# Exploring nanobody substitutions against a DUF72 protein

The target is a DUF72 domain-containing protein from Oceanithermus, or possibly one domain of it. The binding site spans helices and loops, mixing hydrophobic side chains, exposed backbone and charged groups.

Target sequence: MELYLGTGGFSYPYWKGVFYPPGLKPSDYLWHYARHFNAVEVNASFYHVPTARTFAGMLERSGGRVRFAVKVHRSVTHARDATDGVYARLFEATRPLAEAGVLGPFVAQFPYGFHRTPKNRRYLLEVARRFEGHTLAVELRHDSWARDPVWNAFRELGLVWVSADYPPLAGLPQSGLVATAPVAYLRLMGRNAAKWWDHEEREERYDYLYTPEELRPYVRALAERAGELREAWVVFHNTPRGQALVNLGTFKDLLEELGLEAAIVPPRPG

Starting nanobody: EVQLVESGGGLVQAGGSLRLSCVASGIDIKRGILAWYRQPPGNERDWVATILHRSTFLADSVKGRFTVSRDNAKNTLYLQMNSLEPEDTATYYCWDNIQRIWGQGTLVTVSS

A model of the two together, with the target as the first chain:
């Protein structure tokens, strides 16, 4: 089992004096990040699909040390009116990463309002078909999806179920780590129940610091599945104030306690 | 609830050494993002060093001379300052980036 540990995004000005030296230019953030982490989920692609030149630049700045998960554009998951051109642009843009062997899963995160209905099931199957030949991780935020028949369908289709950690609120899945493919994908959103739905700024939703006790069940679940997984992604989204960076360290410490530190792929080369 | 108390400042000759301590209460420093800042007389606070998990980061002006570390059993952050220069004269502050709390500061004066 290969472990990929990282954050959702890396270009945060509020990491200055925390993770980035104050004099470090934003254009050098990924270079710096790549010295400490082997994975990142690119979330900017949700709003605008970057060009192949942009992804090639990320490959260059990271020195090939980082694998990149890529979030699927919102027209696929949220508006659900994506054209063939959106899919073609996404695959064309990420080709430099694929050719270099550093392209991770595509991550299709559906909104809370996307419930398990016959129409939405058919739509999800069409999205899965569009990603044939690629690794597609799917995050479904309504608990109507978090059921054995859905996980079995994911196994049949070779889809990665995104195991997302949410606050314990009605309607949100609380399934823990669920493996539906040789790739597992864990997204740690933070457990800020007070601000998940009711916030003035979107960042407040993710303003949370996990304890070791909250993370330990995920580390144990990975240990139990180490023989059946080819790779696992652990992506922290609780980025406000640098909390995701601390929790990456906590997660690594817990892996070491279980003798799993050797599974963490060193930043390439090295 | 969270408190940071610096100590170890004083008067030292150029070329000398000091170790500053920052004792934390109300937080487990192993899980924190702890930093040292310094404020030279009449100037703004400047970043000196950060410790985050097992990684340390230092300002260019102090690289090779200063080391940041922690003792988890004592819940204490340290700044080891070697080869001190008169421009290192400042009040040194401990900072918790998660709680956004400053300590009271400790004065370091480096005489020529």
């Amino acid at each position: 089992m290969e472990l990929y540990l990282g954050t959702g995004g890396f270009s945060y000005p509020y990491w200055k004096g925390v993770f980035y030296p104050p004099g470090l230019k934003p254009s050098d953030y990924l270079w710096h990040y790549a010295r400490h982490f082997n994975a990142v989920e690119v979330n900017a692609s949700f709003y605008h699909v970057p060009t192949a030149r942009t992804f090639a630049g990320m490959l260059e700045r990271s020195g090939g040390r980082v694998r990149f998960a890529v979030k699927v554009h919102r027209s696929v998951t949220h508006a659900r009116d994506a054209t063939d051109g959106v899919y073609a642009r996404l695959f064309e843009a990420t080709r430099p990463l694929a050719e270099a062997g550093v392209l991770g899963p595509f991550v299709a995160q559906f909104p809370y309002g996307f419930h398990r209905t016959p129409k939405n099931r058919r739509y999800l199957l069409e999205v899965a078909r569009r990603f044939e030949g690629h690794t597609l991780a799917v995050e479904l935020r309504h608990d109507s999806w978090a059921r054995d028949p859905v996980w079995n369908a994911f196994r049949e289709l070779g889809l990665v179920w995104v195991s997302a950690d949410y606050p314990p609120l009605a309607g949100l899945p609380q399934s823990g780590l669920v493996a539906t493919a040789p790739v597992a994908y864990l997204r740690l959103m933070g457990r800020n129940a007070a601000k998940w739905w009711d916030h003035e700024e979107r960042e407040e939703r993710y303003d949370y610091l996990y304890t070791p006790e909250e993370l330990r069940p995920y580390v144990r679940a990975l240990a139990e599945r180490a023989g059946e997984l080819r790779e696992a992604w652990v992506v922290f989204h609780n980025t406000p104030r640098g909390q995701a960076l601390v929790n990456l360290g906590t997660f690594k410490d817990l892996l070491e306690e279980l003798g799993l530190e050797a599974a963490i792929v060193p930043p390439r080369p090295g | 609830e969270v408190q940071l108390v610096e100590s170890g400042g004083g008067l030292v000759q150029a070329g000398g050494s000091l170790r500053l301590s920052c004792v934390a209460s109300g937080i487990d420093i192993k899980r924190g993002i702890l930093a040292w800042y310094r404020q030279p007389p009449g100037n703004e606070r400047d970043w000196v060093a950060t410790i985050l998990h097992r990684s340390t980061f230092l300002a260019d002006s102090v690289k090779g001379r200063f080391t940041v570390s922690r003792d988890n059993a004592k819940n204490t952050l340290y700044l080891q300052m070697n080869s001190l220069e008169p421009e290192d004269t400042a009040t040194y502050y401990c900072w918790d980036n998660i709680q956004r709390i400053w300590g009271q500061g400790t004065l370091v004066t480096v005489s020529s």

All structures and binding effects here are computed, and none has been measured. Numbering runs sequentially along each chain rather than following an antibody scheme. Substituted residues are always the nanobody's, and the residues they contact are the target's. Each step modifies the parent sequence, the best design so far.

## T50M and N97E

Thr50 in CDR2 hydrogen-bonds to the Gly17 backbone, Asn97 in CDR3 to the Arg241 backbone, and both touch Val18. How do methionine and glutamate fare?

Predicted affinity decreases sharply, and the model finds no reliable binding mode. Longer side chains may not fit where short ones reach the target's backbone.

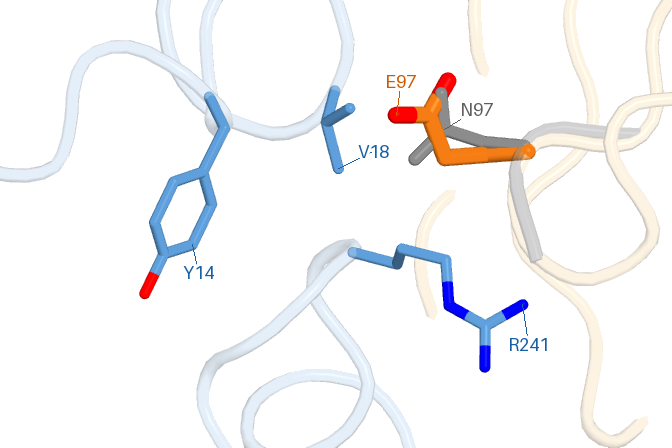
N97E near target Tyr14, Val18 and Arg241, overlaid on the parent's pose, with the old side chain gray, the new orange and target residues blue. The close-ups each come from a single predicted structure, whose polar contacts are dashed; the description keeps to bonds found in a majority of the models.

## I33V and L52Y

Ile33 in CDR1 rests against Val18, Gly242 and Val246, and Leu52 in CDR2 against Val18 and Leu245. What if the first shrinks and the second becomes aromatic?

The variant is predicted to bind more weakly. Val33 keeps only Val18, while Tyr52 trades Val18 for Val246. The ring may be too bulky for this hydrophobic patch.

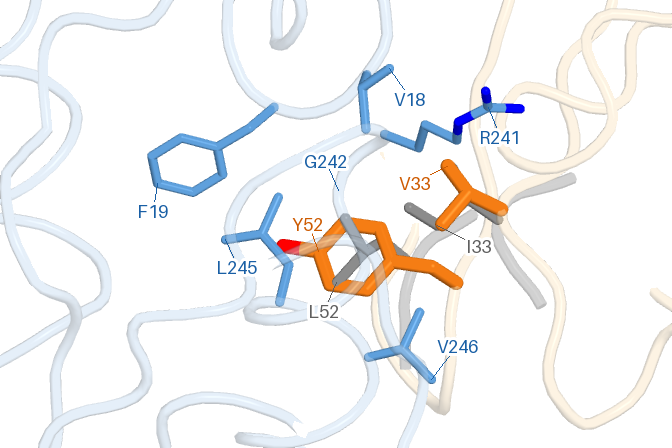
I33V and L52Y with target Val18, Leu245 and Val246.

## G32D and I98F

Gly32 in CDR1 grazes Val246. Ile98 in CDR3 contacts Leu209 and Gln243, and its backbone hydrogen-bonds to Arg241. Do larger residues matter here?

Predicted affinity is essentially unchanged, so the parent sequence stays. Phe98 adds packing against Arg241 and Val246, but Asp32 finds no lasting partner and Asn97 loses Val18. Gains and losses may cancel.

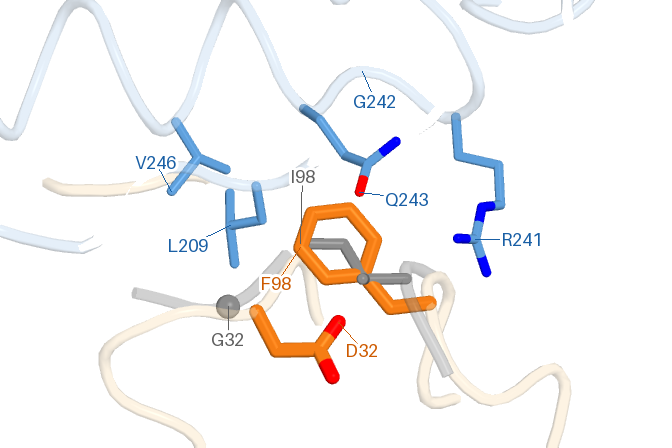
I98F and G32D with target Leu209, Arg241, Gln243 and Val246.

## I33V and S55T

Ile33 touches Val18, Gly242 and Val246, whereas Ser55 in CDR2 only brushes His36. What comes of moving a methyl group from one to the other?

Predicted affinity increases, and both substitutions enter the parent sequence. Val33 touches just Val18 and Thr55 still only brushes His36, so the contacts leave the gain unexplained.

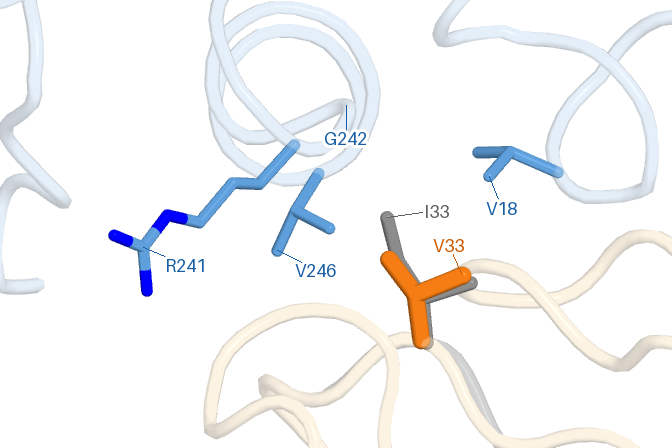
I33V with target Val18, Gly242 and Val246.

## H53I and R100Y

His53 in CDR2 sits against Gly249, hydrogen-bonding to its backbone and to Asp253. Arg100 in CDR3 lies against Arg241. What do isoleucine and tyrosine bring?

The pair is computed to be strongly unfavorable. Ile53 touches Val246 and Gly249 without hydrogen bonds, and Tyr100 still meets Arg241. A branched residue may fit poorly against the target's helix, though either substitution could be responsible.

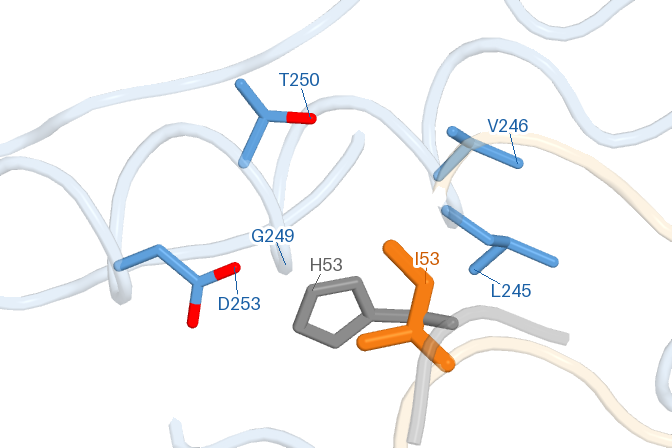
H53I with target Val246, Gly249 and Asp253.

## V33I and H53S

Val33 contacts Val18, and His53 bonds to Gly249 and Asp253. What happens when isoleucine returns alongside a serine?

Predicted affinity decreases. Ile33 regains Gly242 and Val246, while Ser53 scarcely reaches Gly249. The extra contacts at 33 may bring no benefit, but the two effects cannot be separated.

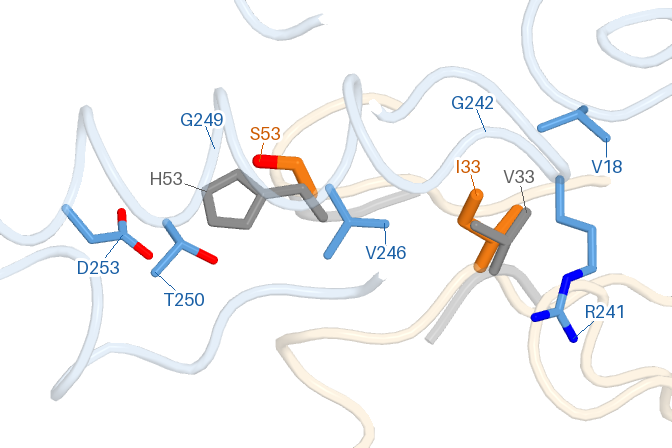
V33I and H53S with target Val18, Val246, Gly249 and Asp253.

## L52N and H53Y

Leu52 now covers Val18, Leu245 and Val246, next to His53 and its bonds to Gly249 and Asp253. How do an amide and a larger ring compare?

This design is predicted to bind far more weakly, with no dependable pose. Burying asparagine against hydrophobic residues is probably costly, and tyrosine may crowd the helix.

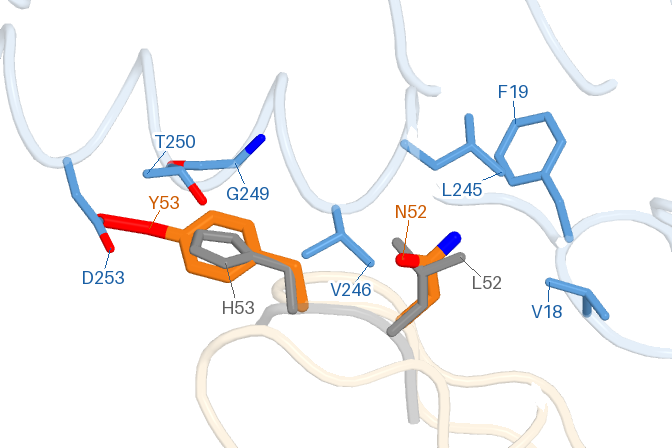
H53Y and L52N with target Val18, Leu245, Gly249 and Asp253.

## V33Y and N97E

Val33 and Asn97 both touch Val18, and Asn97 also bonds to the Arg241 backbone. What if both grow?

Predicted affinity decreases steeply, and the complex cannot be modelled with confidence. Both designs carrying Glu97 end this way, casting suspicion on it, although Tyr33 could also clash.

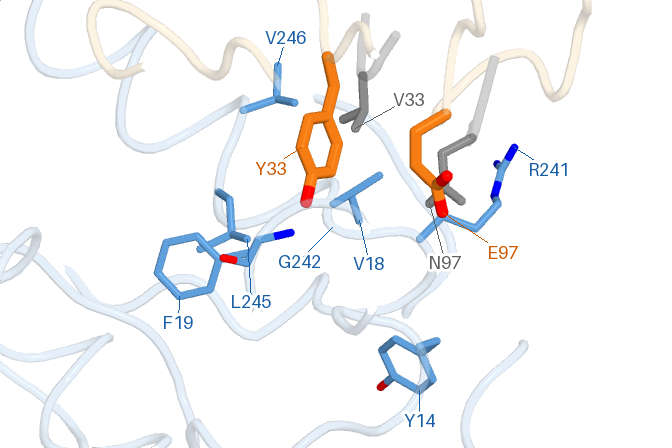
V33Y and N97E with target Val18, Arg241 and Gly242.

## L52W and F57Y

Leu52 lies on Val18, Leu245 and Val246, and Phe57 in CDR2 on Phe19, His32 and His36. What do an indole and an added hydroxyl do?

Together they are computed to be highly unfavorable. Tyr57 gains hydrogen bonds to both histidines, but Trp52 leaves the two valines for Phe19 and Phe37, and the nanobody's Trp47 loses Gly17. Bulk at 52 plausibly disturbs the fit.

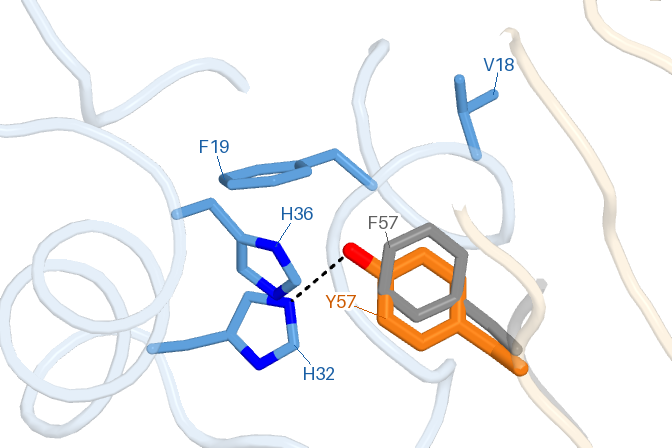
F57Y with target Phe19, His32 and His36.

## R31K and L52I

Arg31 in CDR1 leans on Pro212, and Leu52 on Val18, Leu245 and Val246. How much do two conservative substitutions matter?

Predicted affinity decreases greatly. Lys31 only skims the target, while Ile52 keeps leucine's partners and adds Phe19. Looser packing at 31 or an awkward shape at 52 may contribute, but the contacts hardly explain so large a drop.

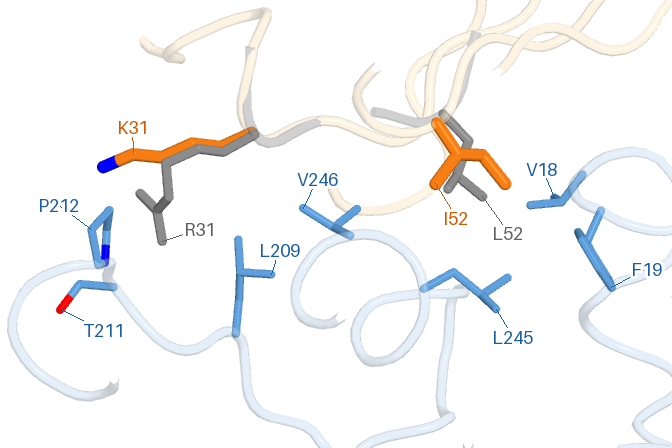
L52I and R31K with target Val18, Phe19, Pro212 and Val246.

## T50F and H53T

Thr50 and His53 hydrogen-bond to the backbones of Gly17 and Gly249, respectively. What follows from phenylalanine and threonine in their places?

The variant is predicted to bind much more weakly. Phe50 meets Gly17, Val18 and Phe19, and Thr53 meets Val246 and Gly249, but neither forms a hydrogen bond. The nanobody's Trp47 and Leu52 also lose contacts with the Gly17–Val18 loop, suggesting that the ring pushes it away.

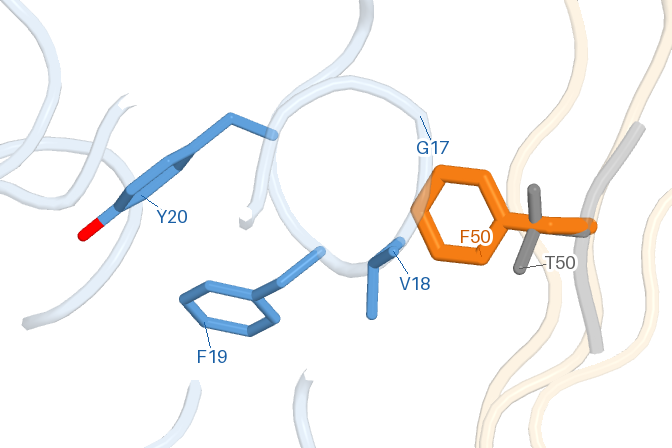
T50F with target Gly17, Val18 and Phe19.

## R31M and G32S

Arg31 rests on Pro212, and Gly32 lightly touches Val246. What if the charge goes and the glycine gains a side chain?

Predicted affinity increases, making this the new parent sequence. Met31 keeps Pro212 and adds Thr250, while Ser32 remains peripheral. An uncharged chain may suit the proline better, or serine may steady CDR1.

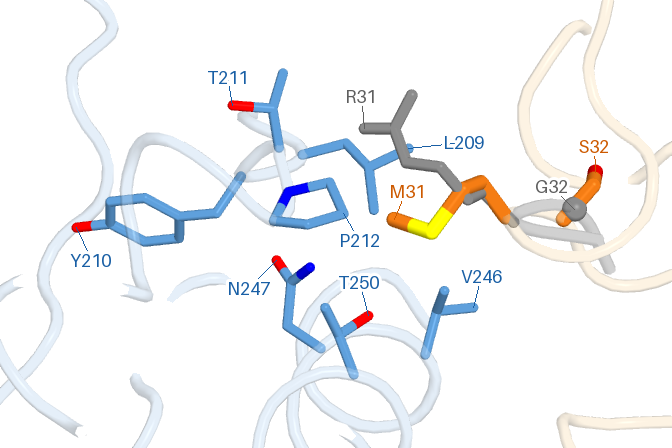
R31M and G32S with target Pro212, Val246 and Thr250.

## F57Q and R100F

Phe57 lies against Phe19, His32 and His36, while Arg100 sits beside the similarly charged Arg241. How do glutamine and phenylalanine compare?

The combination is computed to be unfavorable. Phe100 keeps the Arg241 contact without the repulsion, but Gln57 only grazes the aromatic cluster. Lost ring packing is a likely cost.

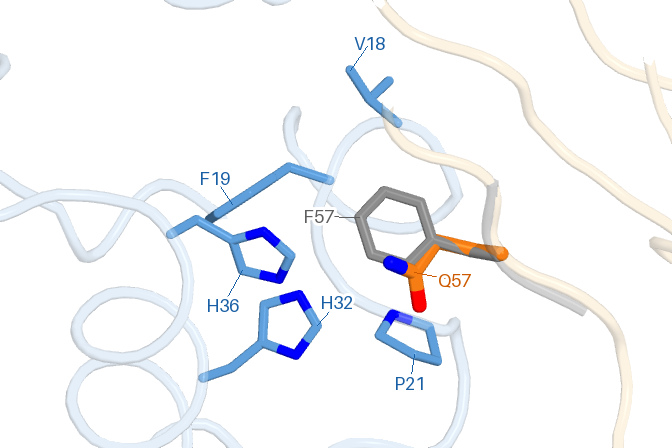
F57Q with target Phe19, His32 and His36.

## L52V and T55M

Leu52 now contacts Phe19, Leu245 and Val246, and Thr55 hardly reaches His36. What if one shortens and the other lengthens?

This design is predicted to bind more tightly and becomes the parent sequence. Val52 retains Leu245 and Val246, while Met55 extends onto Phe19, His36 and Phe37. The substitutions may cooperate, with valine making room for flexible methionine among the rings.

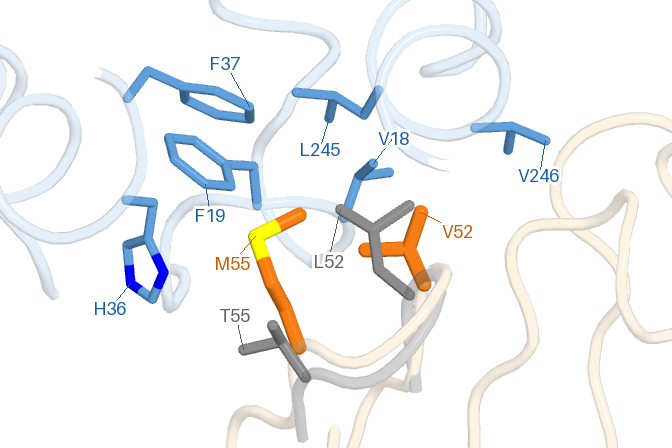
L52V and T55M with target Phe19, His36, Phe37 and Leu245.

## H53A and R54K

His53 bonds to Gly249 and Asp253, and Arg54 in CDR2 forms salt bridges with Asp253 and Glu256. What do alanine and lysine change?

Predicted affinity holds about level, and the parent sequence is retained. Lys54 preserves both salt bridges, while Ala53 makes only faint contact. Histidine's hydrogen bonds appear dispensable here, so their loss alone may not explain the earlier declines.

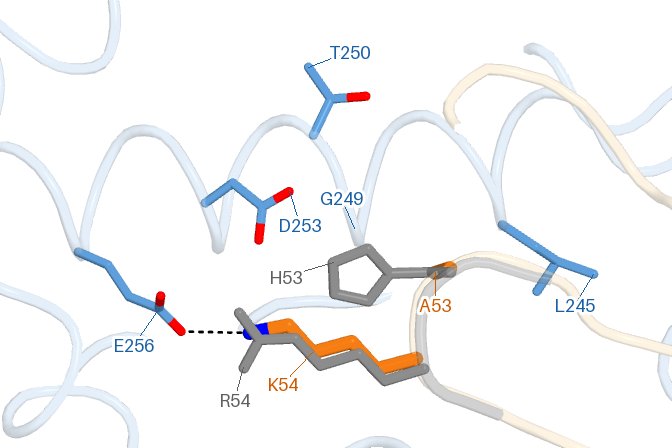
H53A and R54K with target Gly249, Asp253 and Glu256.

## V52I and N97D

Val52 touches Leu245 and Val246, and Asn97 contacts Val18 and bonds to the Arg241 backbone. What do an extra methyl and a negative charge do?

Predicted affinity decreases substantially. Ile52 adds Phe19, perhaps crowding the nanobody's Met55. Asp97 loses the Arg241 bond, probably because a carboxylate cannot donate to a backbone carbonyl.

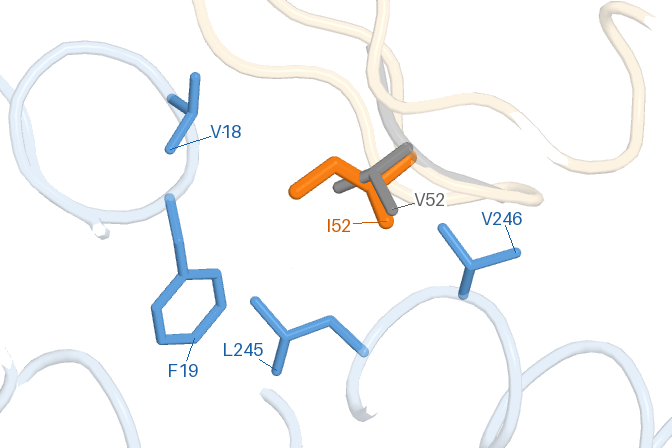
V52I with target Phe19, Leu245 and Val246.

## What this target favors

The best design comes from the L52V and T55M step. It differs from the start by R31M, G32S, I33V, L52V and S55M, and is predicted to bind far more tightly, with a confidently modelled interface.

Final nanobody: EVQLVESGGGLVQAGGSLRLSCVASGIDIKMSVLAWYRQPPGNERDWVATIVHRMTFLADSVKGRFTVSRDNAKNTLYLQMNSLEPEDTATYYCWDNIQRIWGQGTLVTVSS

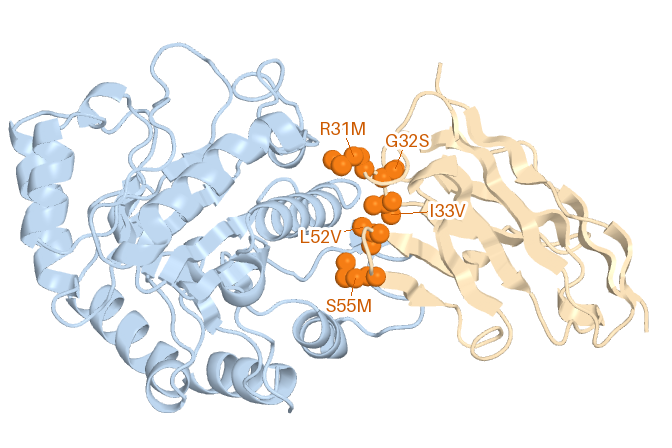
The final complex, with the target pale blue, the nanobody pale orange and side chains that differ from the start as orange spheres.

Substitutions came in pairs, so individual preferences are inferences. The predictions favor compact hydrophobic residues at nanobody positions 33 and 52, facing the target's Val18, Leu245 and Val246. They favor methionine at 31 against Pro212, and Met55 with Phe57 over the aromatic cluster around Phe19 and His36. Framework Trp47 covers Pro21 and Pro22, and either isoleucine or phenylalanine seems acceptable at 98.

Short polar Thr50 and Asn97 appear worth keeping for their bonds to the target's backbone, as does a positive charge at 54 facing Asp253 and Glu256. Position 53 keeps histidine, though alanine is tolerated alongside Lys54.

The predictions argue against bulky residues at 50, aromatics, asparagine or isoleucine at 52, branched residues at 53, and acids at 97. Added contacts alone do not reliably raise predicted affinity.